# Nanobody replacements against plasmid stabilization protein

The target is plasmid stabilization protein: MKYRLVYTHRAIRDIDALELKVKQRIGKTLLRYESDPLKYAEPLKQSELGSYRFRIGDYRVIFDLEGVQIVVLRVGHRREIYKR

The starting nanobody, numbered sequentially like the target, is: EVQLVESGGRLVRTGGSLRLSCAASGSISDFSRIGWFRQAPGKEREVVALIDSLFDYTWHADFVKGRFTISRDNAKNTVYLQMNSLKPEDTAVYYCAARGPSSSWLYWGQGTQVTVSS

Here is the predicted structure of the unmutated complex.
């Protein structure tokens, strides 16, 4: 089964705000994770942000799985992403 | 709608060079990801190289690293694959593909045949 990353408008804004080197690191890591997302995913129980996360250094990618779509909801630093 | 048209595939000798082109009917800067895939007879389609505009990087598969280079020309609305030091193992149909950041759809070209002879 081939998974596909898709991004919400909020996630795109989150990504656009990242420093260039961080943005590139996260993107290359997500390319690798896309083929087998459940291998790298951590479930988020009872979180308003989403159902799963990836950990990429000090950064987090919050997503839902909808069939074969990896729906990225938020991207940010671990110290910032959980704040409202 | 968006169309992708590949061109430039042909027969070349081992060690030769070839440049593939992918012309798009829409602006290539509107796609979050555009790149080249290939499929050899009896094998699964595999990614060769990508330009990712959302995360601002280029990527090349290990099996082509140092030999192939993806690039784009926004003025011509075209993506290229420069292929150097070609090997018989590079023989395949090469496809251009693209997608948007929030879309569930993916556009594919019809493919262009590259054949590398001994």
């Amino acid at each position: 089964m081939k998974y596909r990353l898709v991004y919400t408008h909020r996630a795109i804004r989150d990504i656009d705000a990242l420093e260039l080197k961080v943005k590139q690191r996260i993107g290359k890591t997500l390319l690798r994770y896309e083929s087998d997302p459940l291998k790298y995913a951590e479930p988020l129980k009872q979180s308003e942000l989403g159902s799963y996360r990836f950990r990429i250094g000090d950064y987090r990618v919050i997503f839902d799985l909808e069939g074969v779509q990896i729906v990225v909801l938020r991207v940010g630093h671990r110290r910032e992403i959980y704040k409202r | 709608e968006v169309q992708l048209v590949e061109s430039g595939g042909r027969l070349v000798r081992t060690g030769g060079s070839l440049r593939l082109s992918c012309a798009a009917s829409g602006s290539i800067s509107d796609f979050s990801r555009i790149g080249w895939f290939r499929q050899a007879p009896g094998k699964e389609r595999e990614v060769v190289a990508l330009i990712d505009s959302l995360f601002d990087y280029t990527w090349h598969a290990d099996f082509v690293k140092g030999r192939f280079t993806i690039s784009r020309d926004n003025a011509k609305n075209t993506v290229y694959l420069q292929m150097n030091s070609l090997k018989p193992e590079d023989t395949a149909v090469y496809y251009c593909a693209a997608r948007g950041p929030s879309s569930s759809w993916l556009y594919w070209g019809q493919g262009t045949q590259v054949t590398v002879s001994s």

All structures and binding outcomes here are computed predictions rather than measurements.

## Arg33 to Asn and Tyr57 to Gln

Would a nanobody with Arg33 to Asn and Tyr57 to Gln be a stronger or a weaker candidate for binding the target?

Far weaker, the prediction suggests, so the starting design remains the incumbent, the best so far. There, Arg33 in CDR1 forms a salt bridge with target Glu34, while Tyr57 in CDR2 lies against target Gly27 and Lys28 and hydrogen-bonds to the Gly27 backbone. The mutant cannot be placed reliably on the target, and neither replacement can be blamed alone.

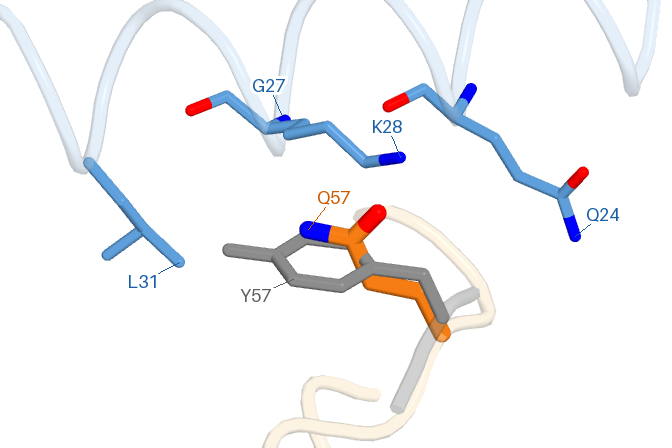
Tyr57 to Gln, with the old side chain gray, the new one orange, and target Gln24, Gly27, Lys28 and Leu31 blue. These views use one predicted model apiece and draw its polar contacts as dashes; only those that persist from model to model count as bonds in the text.

## Ser104 to Pro

If we change Ser104 to Pro, do we lose affinity?

No, we gain predicted affinity, and this mutant becomes the incumbent. Ser104 in CDR3 only grazes target Arg4 and Gln69. Proline nestles against both and against target Val6, all strand residues, and makes a backbone hydrogen bond to Arg4. Binder Arg99 also gains a salt bridge with target Glu34. The ring probably supplies a compact nonpolar surface while stiffening the loop.

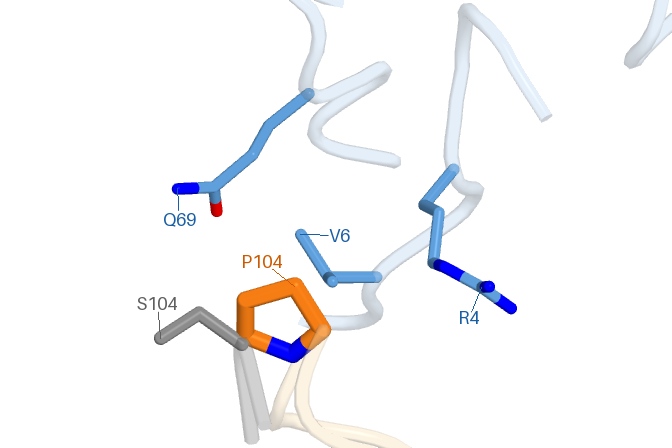
Ser104 to Pro beside target Arg4, Val6 and Gln69.

## Phe55 to Tyr

Would the Phe55 to Tyr mutant bind more weakly than the incumbent, or more strongly?

More weakly, as modelled, so phenylalanine stays. Phe55 in CDR2 sits among target Tyr7, Ile15, Lys23, Ile26, Gly27 and Leu30. Tyrosine adds a hydrogen bond to Tyr7 but loses Leu30. The new bond apparently fails to repay the cost of fitting a hydroxyl into this largely nonpolar pocket.

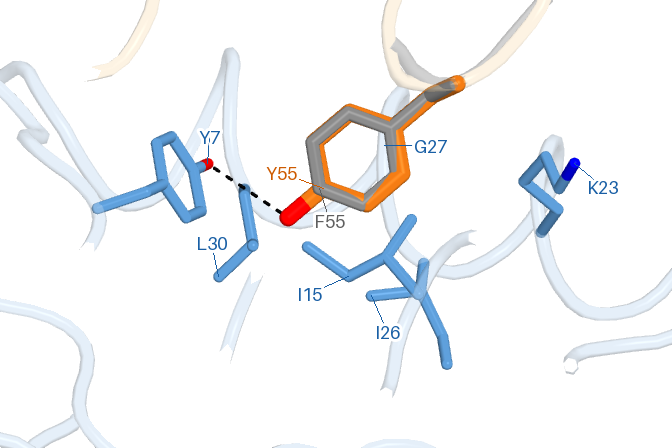
Phe55 to Tyr among target Tyr7, Ile15, Lys23, Ile26, Gly27 and Leu30.

## Pro104 to Lys

Would you estimate that Pro104 to Lys improves, impairs or maintains binding?

It is expected to impair binding, and proline is kept. Lysine preserves the backbone hydrogen bond to target Arg4 and the contact with Gln69, but gives up the close fit against Arg4 and Val6. A flexible, positive chain is plausibly a poor substitute for a ring beside an arginine.

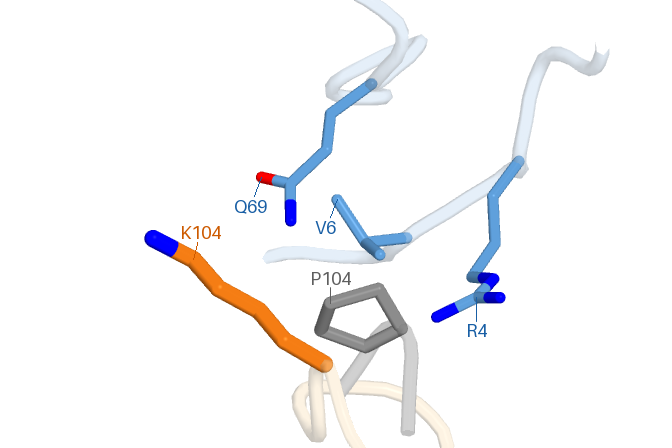
Pro104 to Lys beside target Arg4, Val6 and Gln69.

## Pro101 to Gly

What does Pro101 to Gly do to binding?

It greatly weakens predicted binding and is dropped. Pro101 in CDR3 makes a backbone-to-backbone hydrogen bond with target Tyr7 and rests on target Ile12. Glycine keeps only the bond. Nearby, binder Ser102 loses its hydrogen bond to the Tyr7 backbone, and Pro104 loses its bond to target Arg4 and its contact with Val6. These spreading losses suggest that glycine loosens the loop.

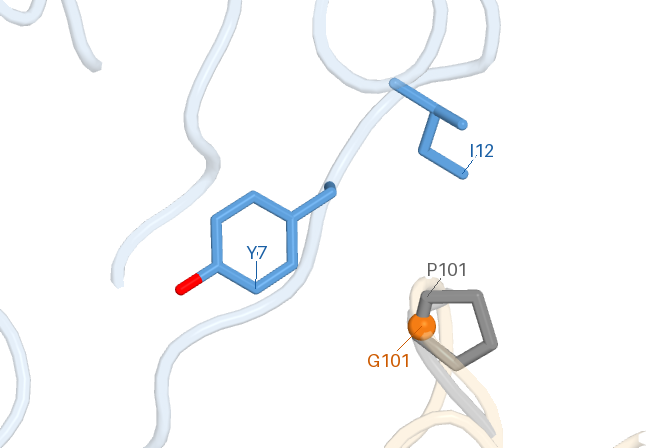
Pro101 to Gly beside target Tyr7 and Ile12.

## Trp59 to Val

Would the Trp59 to Val mutant be a stronger or a weaker candidate for binding?

Neither; it seems equivalent in the prediction, and the incumbent stands. Trp59 in CDR2 leans on target Leu31, which the smaller valine hardly reaches. Binder Pro104 also loses its backbone hydrogen bond to target Arg4, so neither interaction appears essential.

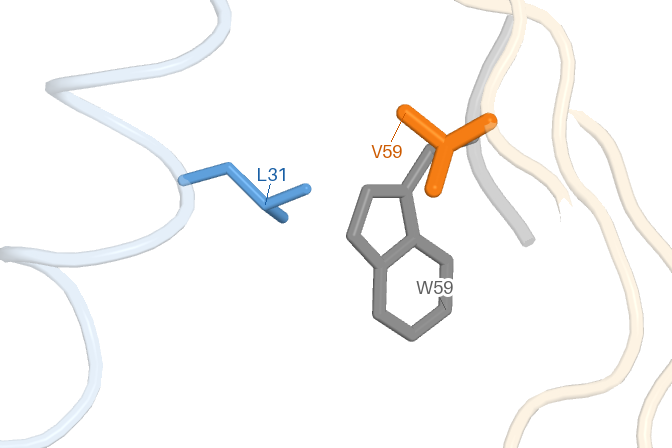
Trp59 to Val beside target Leu31.

## Phe55 to Asn

If we change Phe55 to Asn, do we lose affinity?

Yes, predicted affinity falls sharply, and Phe55 stays. The phenyl ring fills the pocket between target Tyr7 and helical residues such as Ile15, Ile26 and Leu30, whereas the mutant has no dependable modelled placement. Asparagine is probably too small and too polar for that space.

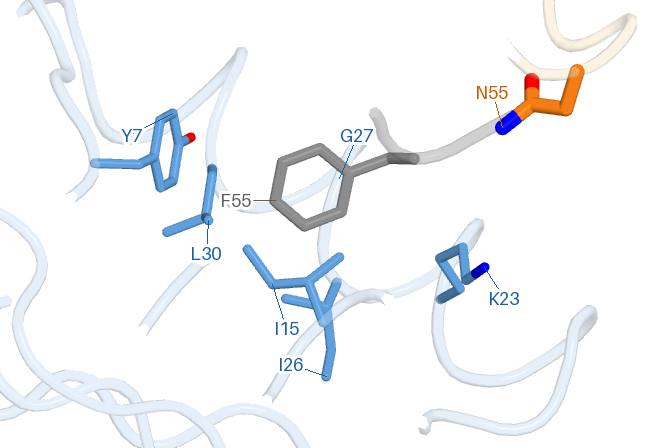
Phe55 to Asn, laid onto the incumbent's pose, among target Tyr7, Ile15, Lys23, Ile26, Gly27 and Leu30.

## Pro104 to Tyr

Would the Pro104 to Tyr mutant bind more weakly than the incumbent, or more strongly?

Weaker binding is predicted, so it is set aside. Like lysine, tyrosine retains the backbone bond to target Arg4 and the contact with Gln69 but no longer fits against Arg4 and Val6. Binder Ser102 also loses its bond to the target Tyr7 backbone. Since an uncharged replacement suffers too, proline's shape seems to be what counts.

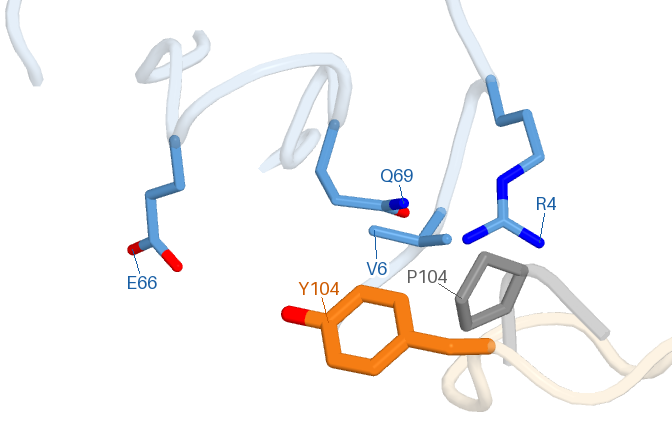
Pro104 to Tyr beside target Arg4, Val6, Glu66 and Gln69.

## Tyr57 to Val

Is Tyr57 to Val likely to improve, impair or maintain binding?

It is predicted to maintain binding, leaving the incumbent in place. Valine gives up tyrosine's contact and hydrogen bond with target Gly27, but keeps Lys28 and settles against Gln24 on the same helix. Nonpolar contact along this helix may matter more than the hydrogen bond.

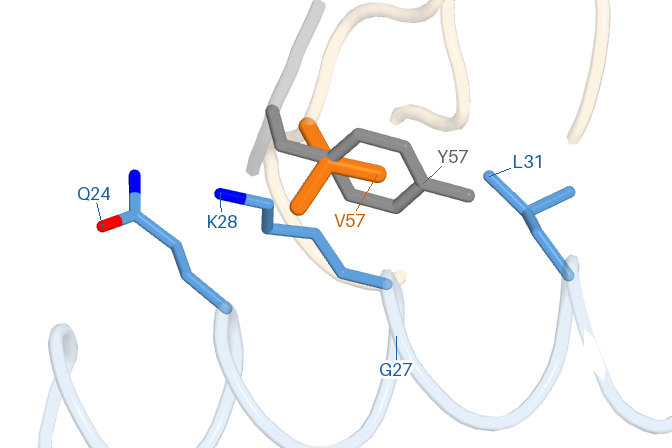
Tyr57 to Val beside target Gln24, Gly27, Lys28 and Leu31.

## Leu106 to Trp

What does Leu106 to Trp do to binding?

It strengthens computed binding, and Trp106 joins Pro104 in the incumbent. Both leucine and tryptophan at this CDR3 position only brush target Arg4, so the contacts do not explain the gain. Aromatic rings can pair well with arginine, but here that is only a possibility.

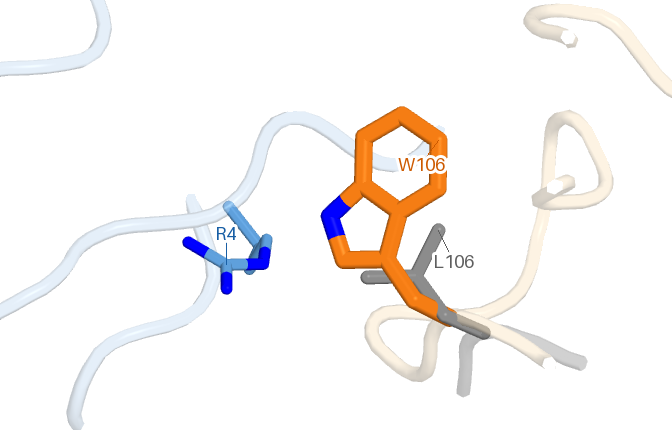
Leu106 to Trp beside target Arg4.

## Phe55 to Leu

Would the Phe55 to Leu mutant be a stronger or a weaker candidate for binding?

Weaker, it seems from the prediction, and it is not kept. Leucine still meets target Ile15, Lys23 and Gly27 but misses Tyr7, Ile26 and Leu30. Binder Tyr57 loses its bond to the Gly27 backbone, and binder Arg99 no longer has its charge close to target Arg4. Nonpolar character alone appears insufficient without the ring's reach.

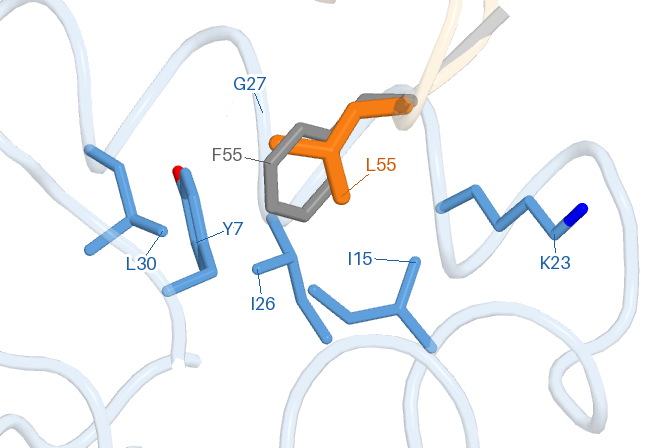
Phe55 to Leu among target Tyr7, Ile15, Lys23, Ile26, Gly27 and Leu30.

## Arg99 to Gln and Trp105 to Tyr

If we change Arg99 to Gln and Trp105 to Tyr, do we lose affinity?

No, modelled affinity rises, and both CDR3 replacements enter the incumbent. Arg99 hydrogen-bonds to the target Leu5 backbone and forms a salt bridge with target Glu34, but also presses against the similarly charged target Arg4. Glutamine keeps only the Leu5 bond. Tyr105 lightly touches Arg4, where Trp105 has no lasting target contact. Relief of repulsion may outweigh the lost salt bridge, though the two replacements' effects cannot be separated.

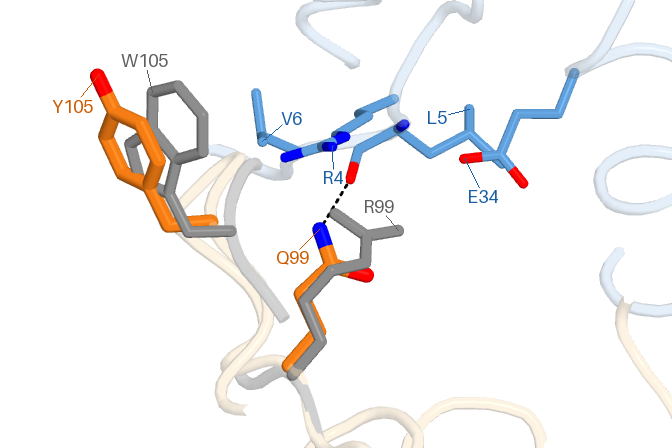
Arg99 to Gln and Trp105 to Tyr beside target Arg4, Leu5, Val6 and Glu34.

## Ser102 to Met

Would the Ser102 to Met mutant bind more weakly than the incumbent, or more strongly?

Probably neither; the predictions are roughly equal, and serine stays. Methionine trades this CDR3 residue's hydrogen bond to the target Tyr7 backbone for contact with target Thr8, His9 and Ile12. The gain and loss plausibly cancel.

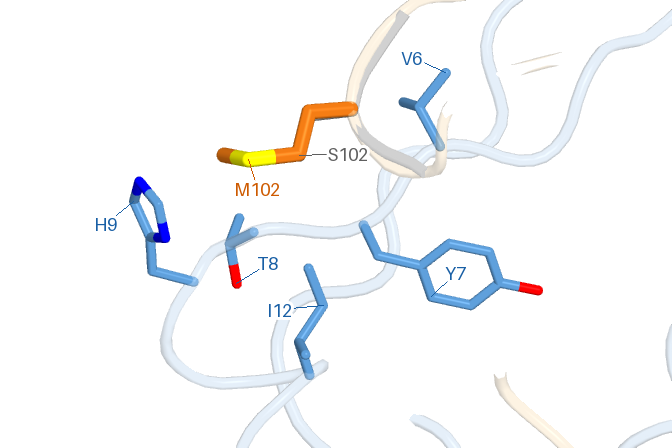
Ser102 to Met beside target Val6, Tyr7, Thr8, His9 and Ile12.

## Phe55 to Arg

Would you estimate that Phe55 to Arg improves, impairs or maintains binding?

It is expected to impair binding severely and is discarded. Phenylalanine is well seated in the target's pocket, but no trustworthy bound arrangement emerges with arginine. Burying a positive charge among target Ile15, Ile26 and Leu30, close to Lys23, is presumably costly.

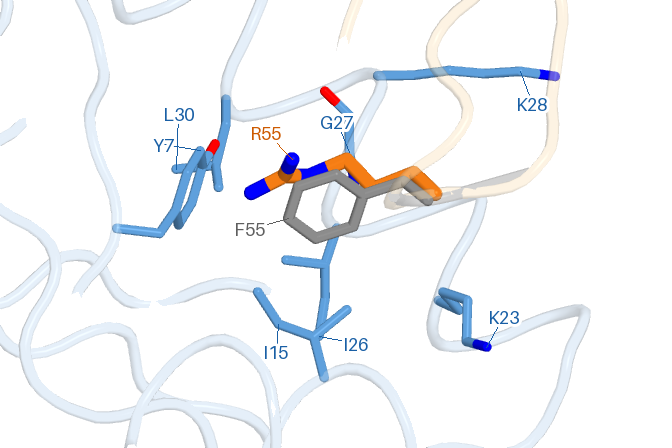
Phe55 to Arg, laid onto the incumbent's pose, among target Tyr7, Ile15, Lys23, Ile26, Gly27, Lys28 and Leu30.

## Thr58 to Trp

What does Thr58 to Trp do to binding?

Nothing notable; predicted binding holds steady, and the incumbent is unchanged. Thr58 in CDR2 scarcely reaches target Lys28, and the much larger tryptophan does no more. This side chain probably points away from the interface.

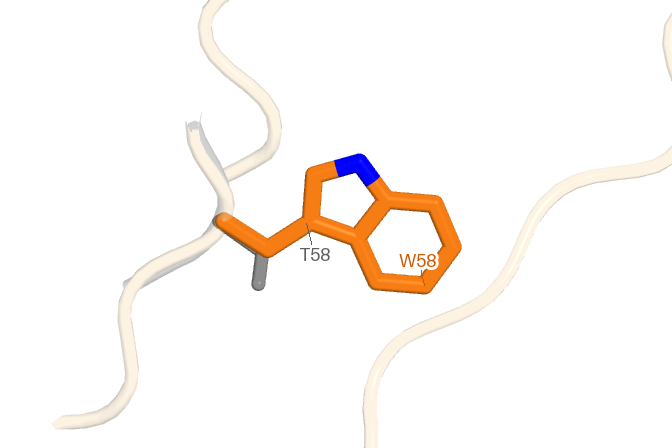
Thr58 to Trp, with no target residue near enough to be drawn.

## Trp106 to Asp

Would the Trp106 to Asp mutant be a stronger or a weaker candidate for binding?

Weaker, as computed, so tryptophan remains. In the present incumbent, Trp106 lies against target Arg4. Aspartate forms a salt bridge with that arginine, but binder Pro104 loses its backbone bond to Arg4 and its fit against Arg4 and Val6. The charge pair seems worth less than the contacts it displaces.

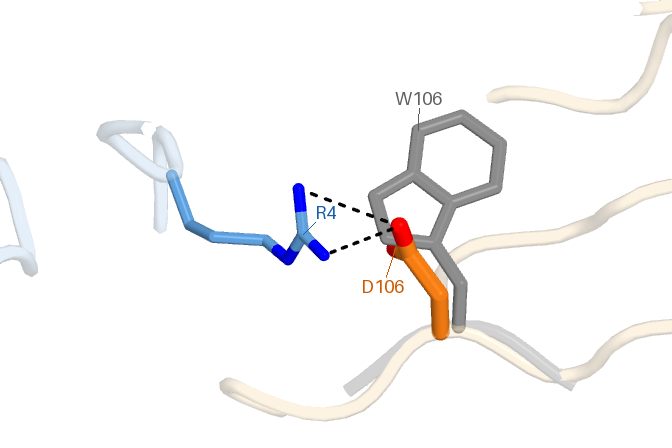
Trp106 to Asp beside target Arg4.

## Pro101 to Leu

If we change Pro101 to Leu, do we lose affinity?

Yes, predicted affinity falls, and proline stays. Leucine loses both the backbone hydrogen bond with target Tyr7 and the contact with target Ile12, leaving only a glancing touch on Tyr7. A larger nonpolar chain apparently cannot reproduce the backbone geometry that proline sets.

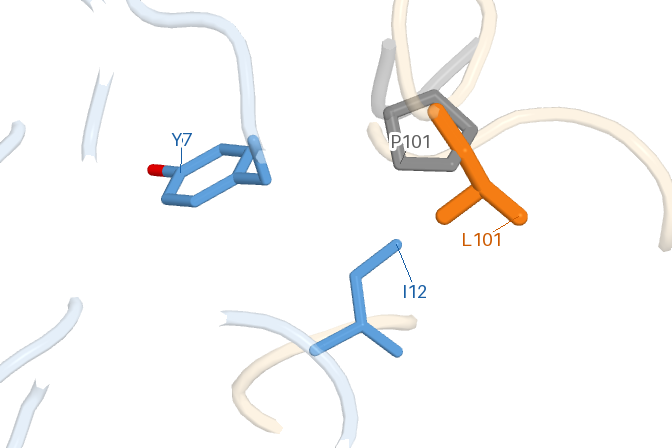
Pro101 to Leu beside target Tyr7 and Ile12.

## Trp59 to Ile and Pro101 to Val

Would a mutant with Trp59 to Ile and Pro101 to Val bind more weakly than the incumbent, or more strongly?

Much more weakly, by prediction, and neither replacement is kept. Ile59 still meets target Leu31. Val101 preserves the backbone bond with target Tyr7 and the Ile12 contact, and also rests against Tyr7. The contacts therefore leave the drop unexplained. Earlier mutants cast suspicion on the loss of proline, but neither replacement is tested alone.

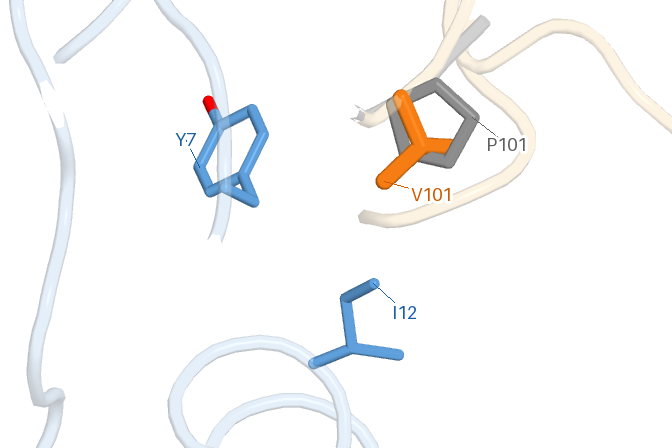
Pro101 to Val beside target Tyr7 and Ile12.

## Tyr57 to Glu

Is Tyr57 to Glu likely to improve, impair or maintain binding?

It is predicted to impair binding greatly, so the incumbent stands. Tyrosine lies along target Gln24, Gly27 and Lys28 and bonds to the Gly27 backbone, whereas glutamate only skims Gln24 and Lys28. The nanobody shifts, and its Gln99 loses the bond to the target Leu5 backbone. Given that valine is tolerated, this site seems to need nonpolar surface, despite the nearby lysine.

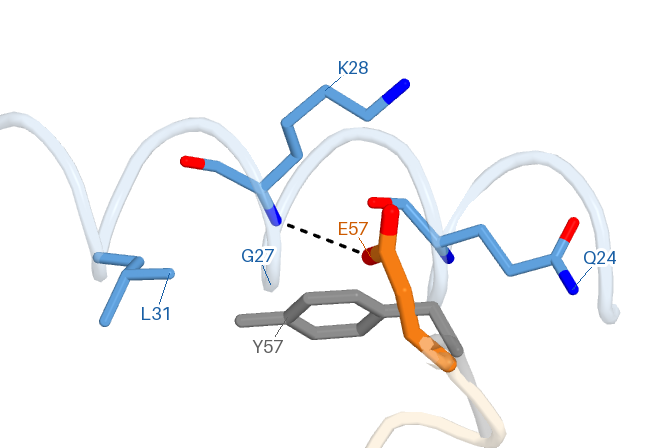
Tyr57 to Glu beside target Gln24, Gly27, Lys28 and Leu31.

## What this target wants from a binder

The best design carries Arg99 to Gln, Ser104 to Pro, Trp105 to Tyr and Leu106 to Trp. It is predicted to bind far better than the start, with a confidently modelled interface.

Its sequence is: EVQLVESGGRLVRTGGSLRLSCAASGSISDFSRIGWFRQAPGKEREVVALIDSLFDYTWHADFVKGRFTISRDNAKNTVYLQMNSLKPEDTAVYYCAAQGPSSPYWYWGQGTQVTVSS

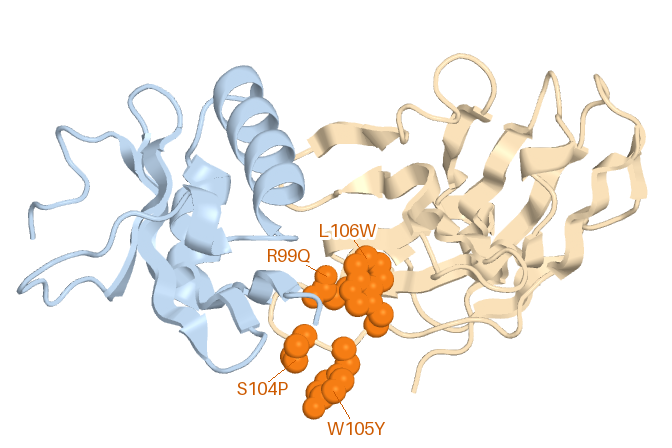
The final complex, with the target pale blue, the nanobody pale orange and side chains that differ from the start as orange spheres.

In CDR2, the predictions favor phenylalanine at 55, filling the pocket between target Tyr7 and the helices, and a side chain with nonpolar surface, tyrosine or valine, at 57. Binder Leu54, Asp56 and the CDR1 salt bridge from Arg33 also hold the target, though none is tested alone.

In CDR3, they favor prolines at 101 and 104, which appear to shape the loop along the target strand from Arg4 to Tyr7. Near Arg4, they prefer tryptophan at 106 and the pairing of neutral Gln99 with Tyr105. Binder positions 58, 59 and 102 each tolerate a very different side chain.

The predictions argue against smaller, polar or charged residues at 55, glutamate at 57, replacing either proline, and trading Trp106 for a salt bridge. On this target, a new polar bond is generally not expected to repay the loss of a close nonpolar fit.